A helical methionine, flanked by a serine, an isoleucine and a second methionine, marks this site on an HPr domain-containing protein from Eubacteriales. The binder is an antibody Fv. Every structure and binding effect described here is computed, not measured.

Target: MIVKDIEVQVSDNGAHLIAMLVQLASQFKSKINIKKQDKMVNAKSIMGMMAIGLTPGQNIEVNIEGEDETAAAESIENYLHGSK

Starting design: VH: QVQLVQSGAELKKPGSSVKVSCKASGYTSDEVLFNWVKQAPGQGLEWIGRIYPGNDDIHYNQDFKDKATLTVDKSTNTAYMELSSLRSEDTAVYYCARLNDQLKVDWGQGTLVTVSS VL: DIQMTQSPSTLSASVGDRVTITCKASENVLYFLSWYQQKPGKAPKLLIYGATSLETGVPSRFSGSGSGTDFTLTISSLQPDDFATYYCGQILNVPMTFGQGTKVEVK

Predicted starting complex, target first:
Amino acid sequence: MIVKDIEVQVSDNGAHLIAMLVQLASQFKSKINIKKQDKMVNAKSIMGMMAIGLTPGQNIEVNIEGEDETAAAESIENYLHGSK
Amino acid sequence: QVQLVQSGAELKKPGSSVKVSCKASGYTSDEVLFNWVKQAPGQGLEWIGRIYPGNDDIHYNQDFKDKATLTVDKSTNTAYMELSSLRSEDTAVYYCARLNDQLKVDWGQGTLVTVSS
Amino acid sequence: DIQMTQSPSTLSASVGDRVTITCKASENVLYFLSWYQQKPGKAPKLLIYGATSLETGVPSRFSGSGSGTDFTLTISSLQPDDFATYYCGQILNVPMTFGQGTKVEVK
């Protein structure tokens, strides 16, 4: 299990950020959860991610568990840090 | 297959309140948004707000934040909308609409709320 | 707020006609667009989700196309059951917004 605290550095608007992050997370077999404050949601769920929302400059905790957890963690961190 | 059944029509006096229910059957996930939509007579569709049952997160249309209150009872799979301080312009059919992760939307049958003096 | 503009507002057509309804979003909504059909006294009915996907039980004469800001609903051969009002709606941003509607009526 990988637990990372990540600052959201991508400058997309919040709704587009969520749509793209859910798409990215869904490419991996690992269980991926986003924790913001005291709320945790499935990073593969559009509805759950829209409910908590993401804004550039926020710090979030990403919990990743599965056979591809290392690749998933790297991809998510790279995306959130604006690697284009 | 999800079905949304709303409570029956209401006839109300100005200044009163009403609580509309929306019961989901066949519900298999908390990963949904329950939306509420107003349709005044002869008019289009106007979004009121939404509630996420997973953690009770709520967003209101600014035009309705002092009018509508959204709640959900997860144990019965029932969403509620309360309209306060009813006025004649609140006369409309009110729909619940359930949006899921596949972007599919299920609609309730609608609840007519009539406000007359 | 994302404004959804439908064209035309009213459309007169005959059975068998090809009907095209357009919907333009004021901002990019990606593929987060739905098409609904509504008949008088009835709830809206989902036709198309995700801009292009046909809902279960909806006849194959209905199709959706487009992404981003420009979307089209097409009825390839209009049937008597298709005289109704049609709405597009974006589900990406709050507040969720709908087009003003397109009434398809008998010529």

Numbering runs sequentially along each chain. Binder residues are marked VH or VL, and unmarked residues are the target's. Each mutant is made from the current lead, initially the starting design, and compared with it.

## Mutant 1

VH Glu31 hydrogen-bonds to Ser45, and VH Asn55 rests against Lys39. What do VH E31K and N55K do together?

Prediction: The mutant ranks far worse, with no reliable pose. Added positive charge near Lys39 may be responsible, though neither swap is tested alone.

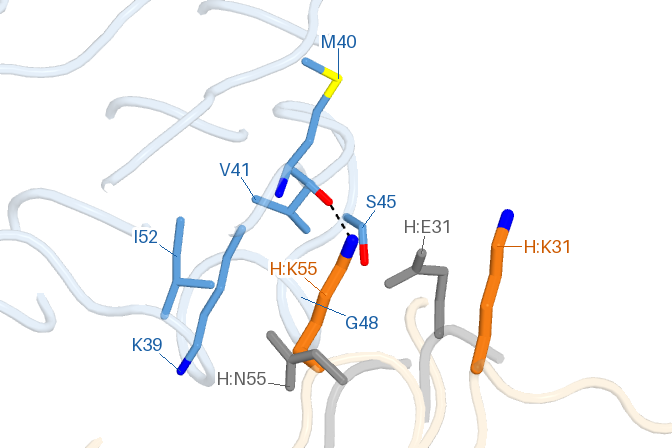
VH E31K and N55K near Lys39 and Ser45, with old side chains gray, new ones orange and target residues blue. The close-ups each come from a single predicted structure, whose polar contacts are dashed; the text counts only contacts that most of the models share.

## Mutant 2

VL Leu92, in CDR-L3, sits against Ala15. How does VL L92E fare?

Prediction: Predicted affinity falls sharply, and the model cannot place the binder confidently. A carboxylate probably suits this nonpolar contact poorly.

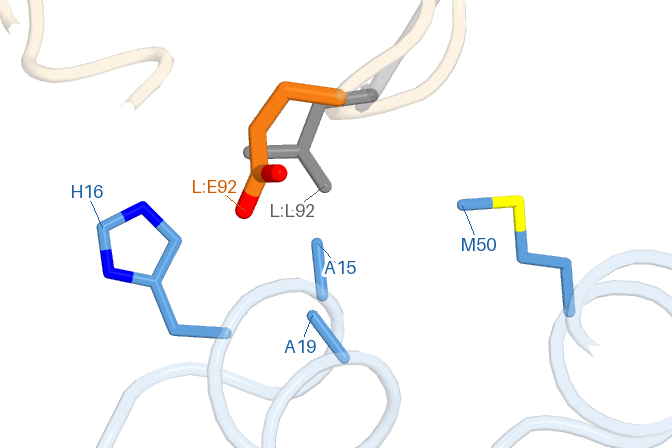
VL L92E overlaid on the lead's pose, near Ala15, His16, Ala19 and Met50.

## Mutant 3

Back beside Ser45 and Lys39, what follows from VH E31N, which removes a charge, and VH N55L, which removes an amide?

Prediction: This pair ranks better and becomes the current lead. VH Leu55 reaches Val41, Ala51 and Ile52 as well as Lys39, and VH Tyr52 gains Met47. The added nonpolar contact may outweigh losing the hydrogen bond from VH position 31 and the VH Asp57 salt bridge to Lys39, but the swaps share the credit.

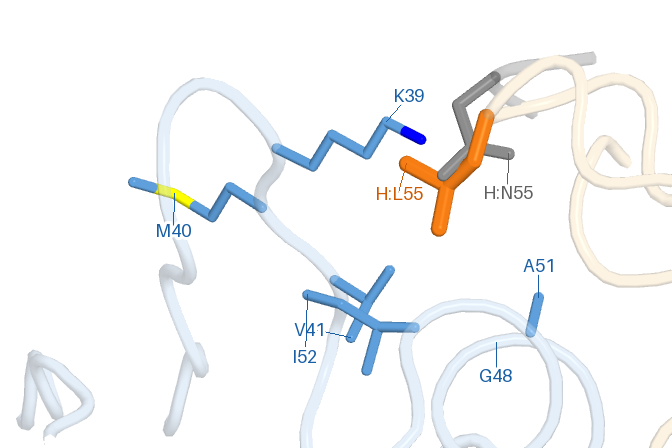
VH N55L with Lys39, Val41, Ala51 and Ile52.

## Mutant 4

In CDR-H3, VH Asp101 hydrogen-bonds to Ser45 and the backbone of Ile46 and Met47. VL Ile91 grazes Met50. What happens with VH D101R and VL I91V?

Prediction: By the model, binding is much less likely, and no dependable pose emerges. Arginine, a bulky hydrogen-bond donor, probably cannot replace a small acceptor, although the VL swap may contribute.

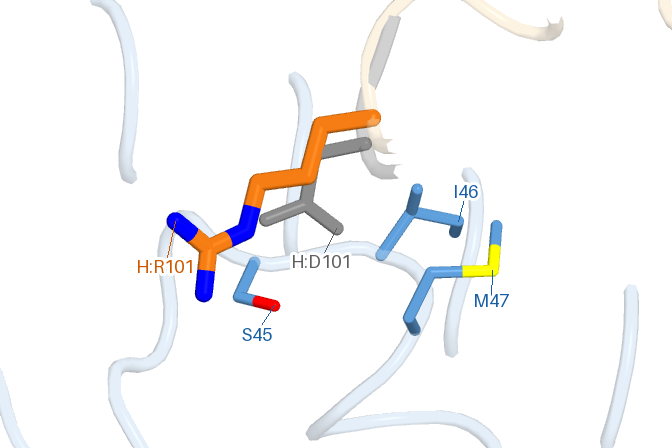
VH D101R overlaid on the lead's pose, beside Ser45, Ile46 and Met47.

## Mutant 5

VH Arg50 brushes Met50, while VH Leu99 lies against Met47. How do VH R50Q and L99H compare?

Prediction: They rank far worse. VH His99 keeps Met47, but VH Gln50 makes no lasting contact, the pose moves and VH Asp57 leaves Ala51. Either swap could have unseated the binder.

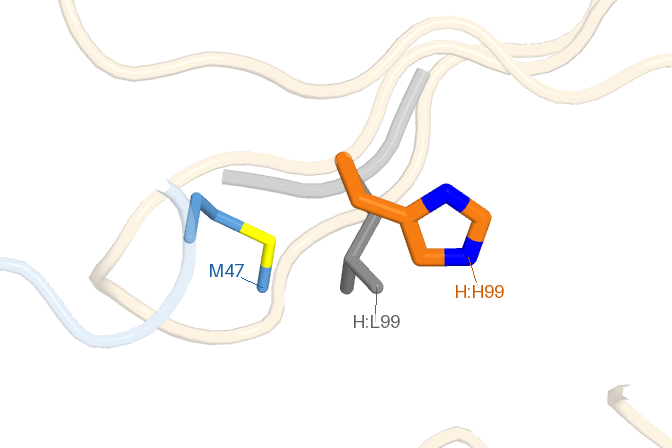
VH L99H beside Met47.

## Mutant 6

VH Tyr52, in CDR-H2, covers Met47, Gly48 and Ala51. What does VH Y52Q change?

Prediction: Modelled affinity falls steeply. Glutamine only skims those residues, and VH Leu55 loses Ala51 and Ile52. A broad ring seems to suit the shallow surface left by glycine and alanine.

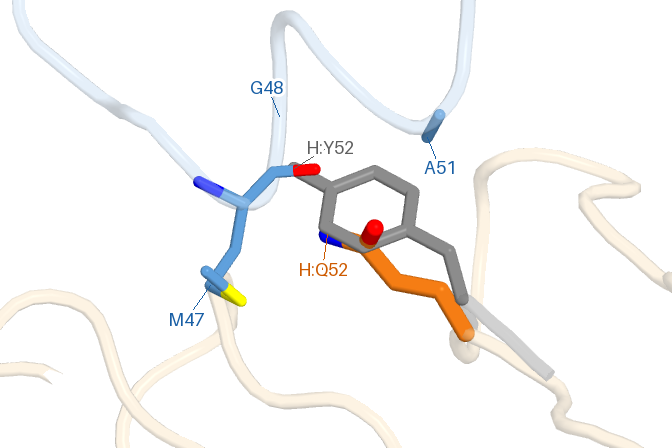
VH Y52Q with Met47, Gly48 and Ala51.

## Mutant 7

VH Leu33, in CDR-H1, touches Met47. What if VH L33F puts a ring there?

Prediction: The mutant is more likely to bind, by the model, and becomes the current lead. Phenylalanine spans Met47, Met50 and Ala51, probably burying more of the helix's nonpolar face.

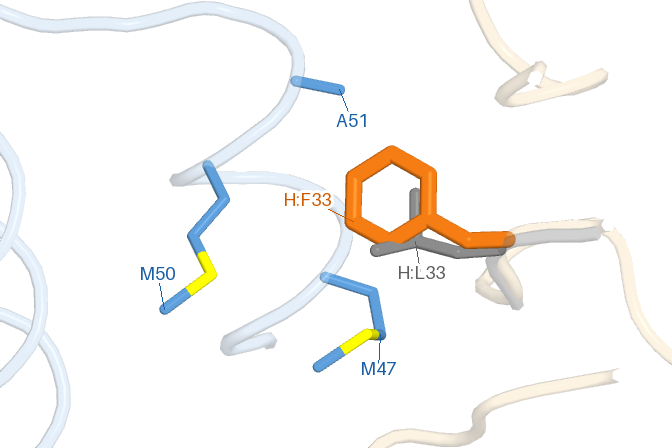
VH L33F with Met47, Met50 and Ala51.

## Mutant 8

VH F33M replaces that ring with a flexible chain, and VH D101Q neutralizes the partner of Ser45, Ile46 and Met47. Where does this pair rank?

Prediction: Far worse than the current lead. VH Met33 keeps only Met47, which VH Leu99 loses. VH Gln101 bonds to the backbone of Lys44 and Ile46, giving up the bonds to Ser45 and Met47. Both packing and polar losses may matter.

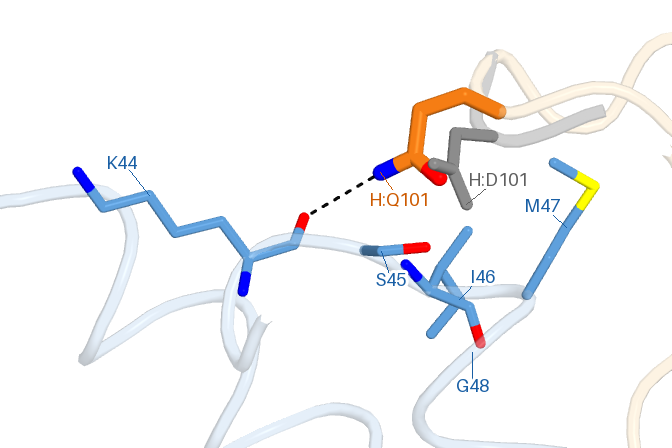
VH D101Q beside Lys44 through Gly48.

## Mutant 9

VL Phe32, in CDR-L1, contacts Ala19, Ile46 and Met50. What comes of VL F32L?

Prediction: The ranking hardly moves, and the lead stays. Leucine retains just Ile46 and VH Phe33 loses Ala51, but VL Tyr31 picks up Gln23, perhaps compensating.

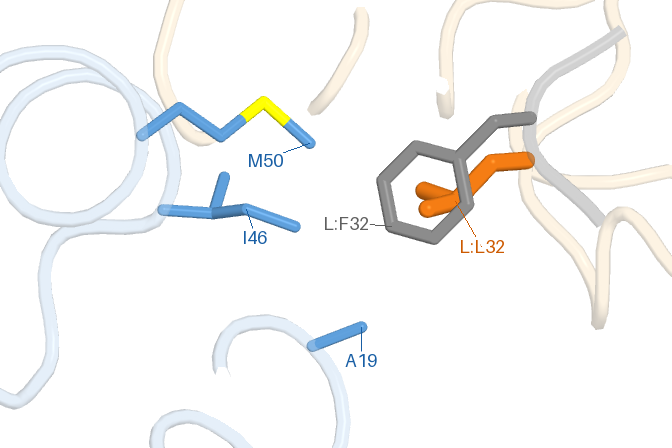
VL F32L with Ala19, Ile46 and Met50.

## Mutant 10

VH F33L shrinks the side chain over Met47, Met50 and Ala51, while VL L92G removes the one at Ala15. What is the effect?

Prediction: Computed affinity falls. VH Leu33 reaches only Met47, VL Gly92 scarcely meets the target, and VL Asn28 leaves His16. Gains elsewhere, including the restored VH Asp57 salt bridge, apparently cannot repay the lost packing.

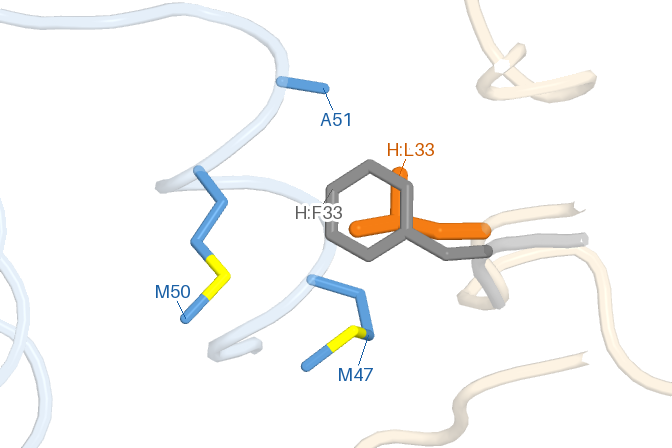
VH F33L with Met47, Met50 and Ala51.

## Mutant 11

VH Asp101 still bonds to Ser45, Ile46 and Met47. How does VH D101Q behave alone?

Prediction: It ranks far worse. Glutamine bonds to Ser45 and the backbone of Lys44 and Ile46, but misses Met47. A short, charged carboxylate probably fits these backbone NH groups in a way a longer, neutral amide cannot.

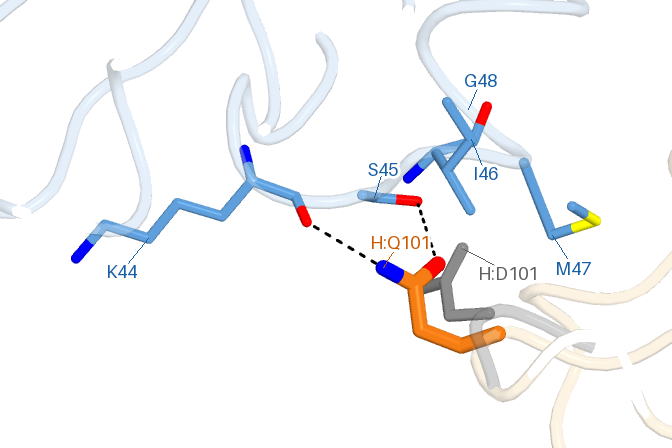
VH D101Q with Lys44, Ser45, Ile46 and Met47.

## Mutant 12

VH Leu55 lies among Lys39, Val41, Ala51 and Ile52, and VL Leu92 meets Ala15. What about VH L55Y with VL L92N?

Prediction: The model finds binding far less likely. Tyrosine keeps those neighbours and adds backbone bonds to Ala51 and Ile52, yet VH Asp57 loses Ala51. VL Asn92 makes only glancing contact, and VL Asn28 again leaves His16. That recurring loss suggests, without isolating it, a cost from the VL swap.

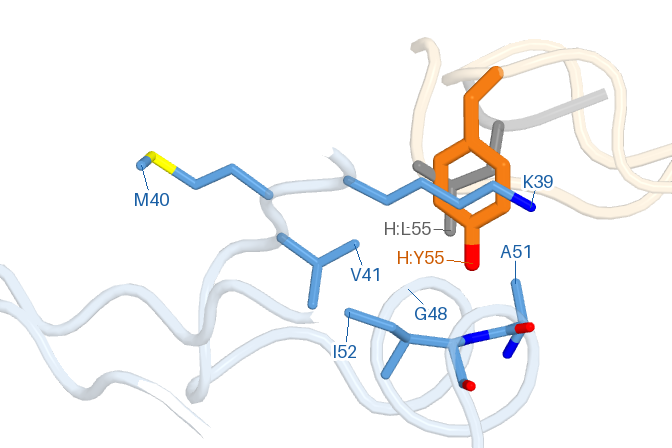
VH L55Y with Lys39, Val41, Ala51 and Ile52.

## Mutant 13

VH Asp57, in CDR-H2, touches Ala51. What does one extra methylene, VH D57E, do?

Prediction: Predicted affinity rises, making this the current lead. Glutamate keeps Ala51 and forms a salt bridge with Lys39, plausibly through its longer reach. VH Asn31 also gains a hydrogen bond to Ser45, and VH His59 meets Ala51.

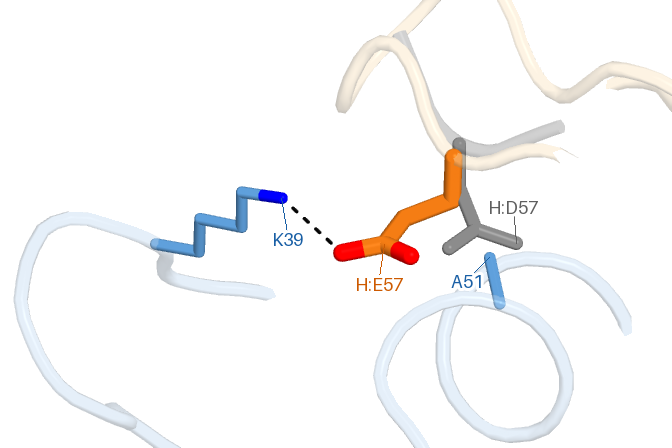
VH D57E with Lys39 and Ala51.

## Mutant 14

VH Leu99 leans on Met47 from CDR-H3. How does an acid fare there, in VH L99E?

Prediction: It ranks about level, so leucine stays. Glutamate still contacts Met47, perhaps through its methylenes. Hydrogen bonds from VH Asn31 and the VH Leu55 backbone disappear without evident cost.

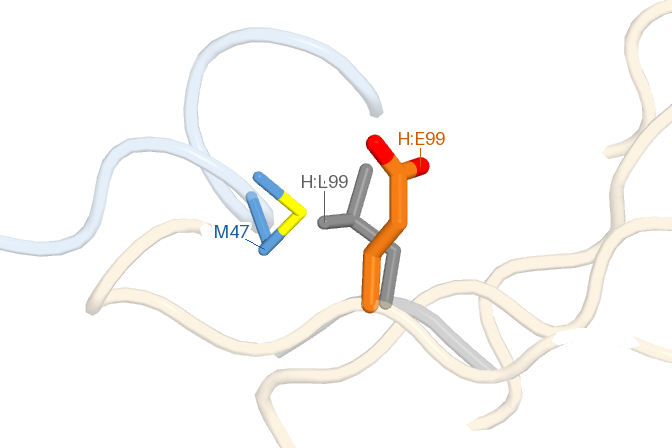
VH L99E beside Met47.

## Mutant 15

VH Leu103 lightly touches Ile46 and Met47, and VL Leu30 rests on His16. What do VH L103W and VL L30I bring?

Prediction: A large fall in expected affinity. Tryptophan presses against Ile46, Met47 and Met50, and isoleucine keeps His16, but VH Leu55 loses packing with Lys39 and Ala51. The bulky ring may displace its neighbours, though the contacts do not settle the cause.

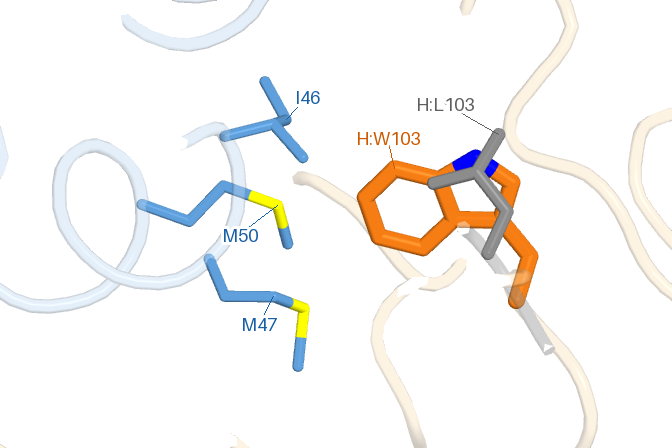
VH L103W with Ile46, Met47 and Met50.

## Mutant 16

VL L92I moves the branch point of the side chain facing Ala15. How does the isomer compare?

Prediction: It ranks worse. Isoleucine keeps Ala15 and adds Met50, while VH Leu55 loses Ala51 and Ile52. The new shape may tilt the binder, trading a local gain for distant losses.

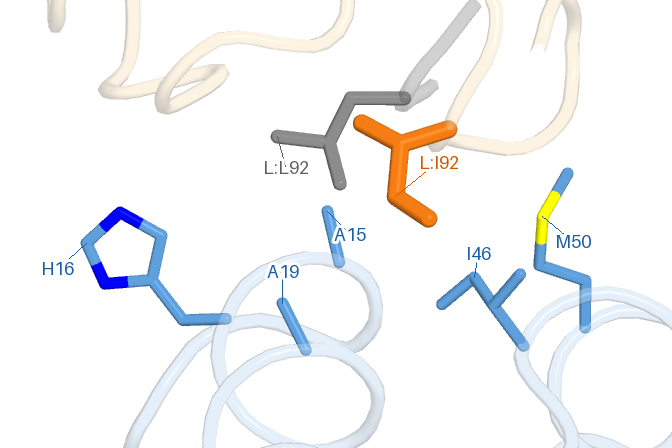
VL L92I with Ala15, His16 and Met50.

## Mutant 17

VH L99D puts a shorter acid in place of the leucine against Met47. What results?

Prediction: Modelled affinity is essentially unchanged, and the lead is kept. Aspartate still touches Met47, and the same two hydrogen bonds vanish as with glutamate. This position apparently need not be hydrophobic.

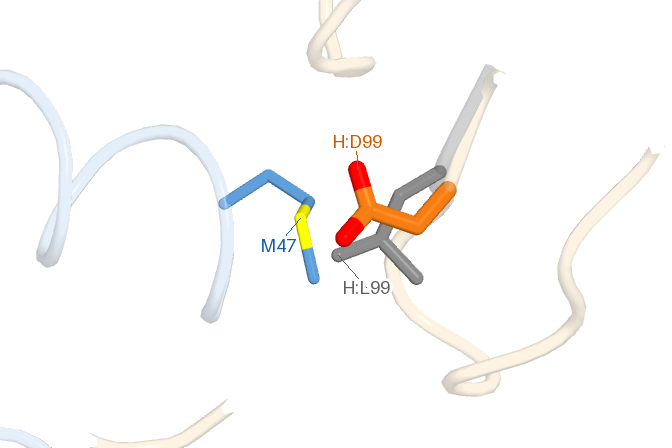
VH L99D beside Met47.

## What this target wants

The best design is mutant 13, which carries VH E31N, L33F, N55L and D57E and ranks far better than the start, with a confidently predicted interface.

Final design: VH: QVQLVQSGAELKKPGSSVKVSCKASGYTSDNVFFNWVKQAPGQGLEWIGRIYPGLDEIHYNQDFKDKATLTVDKSTNTAYMELSSLRSEDTAVYYCARLNDQLKVDWGQGTLVTVSS VL: DIQMTQSPSTLSASVGDRVTITCKASENVLYFLSWYQQKPGKAPKLLIYGATSLETGVPSRFSGSGSGTDFTLTISSLQPDDFATYYCGQILNVPMTFGQGTKVEVK

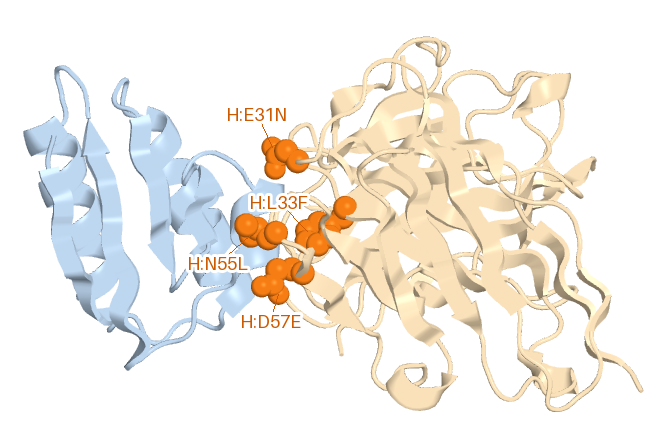
The final complex, with the target pale blue, the binder pale orange and side chains that differ from the start as orange spheres.

The predictions favor aromatic rings, VH Phe33 and Tyr52, over the helical face from Met47 to Ala51. They also favor two acids of particular lengths: short VH Asp101 at Ser45 and the adjoining backbone, and longer VH Glu57 reaching Lys39. VH Leu55, beside Val41 and Ile52, is favored in combination with VH Asn31, and leucine is the preferred residue tried at VL position 92, facing Ala15.

There is latitude at VH position 99, which accepts either acid, and VL position 32, which accepts leucine. The model argues against glutamine at VH 52 or 101, glutamate or isoleucine at VL 92, and paired lysines at VH 31 and 55. Extra contacts alone are no guarantee: the double mutants carrying VH Tyr55 or VH Trp103 add some locally, lose others and rank far worse.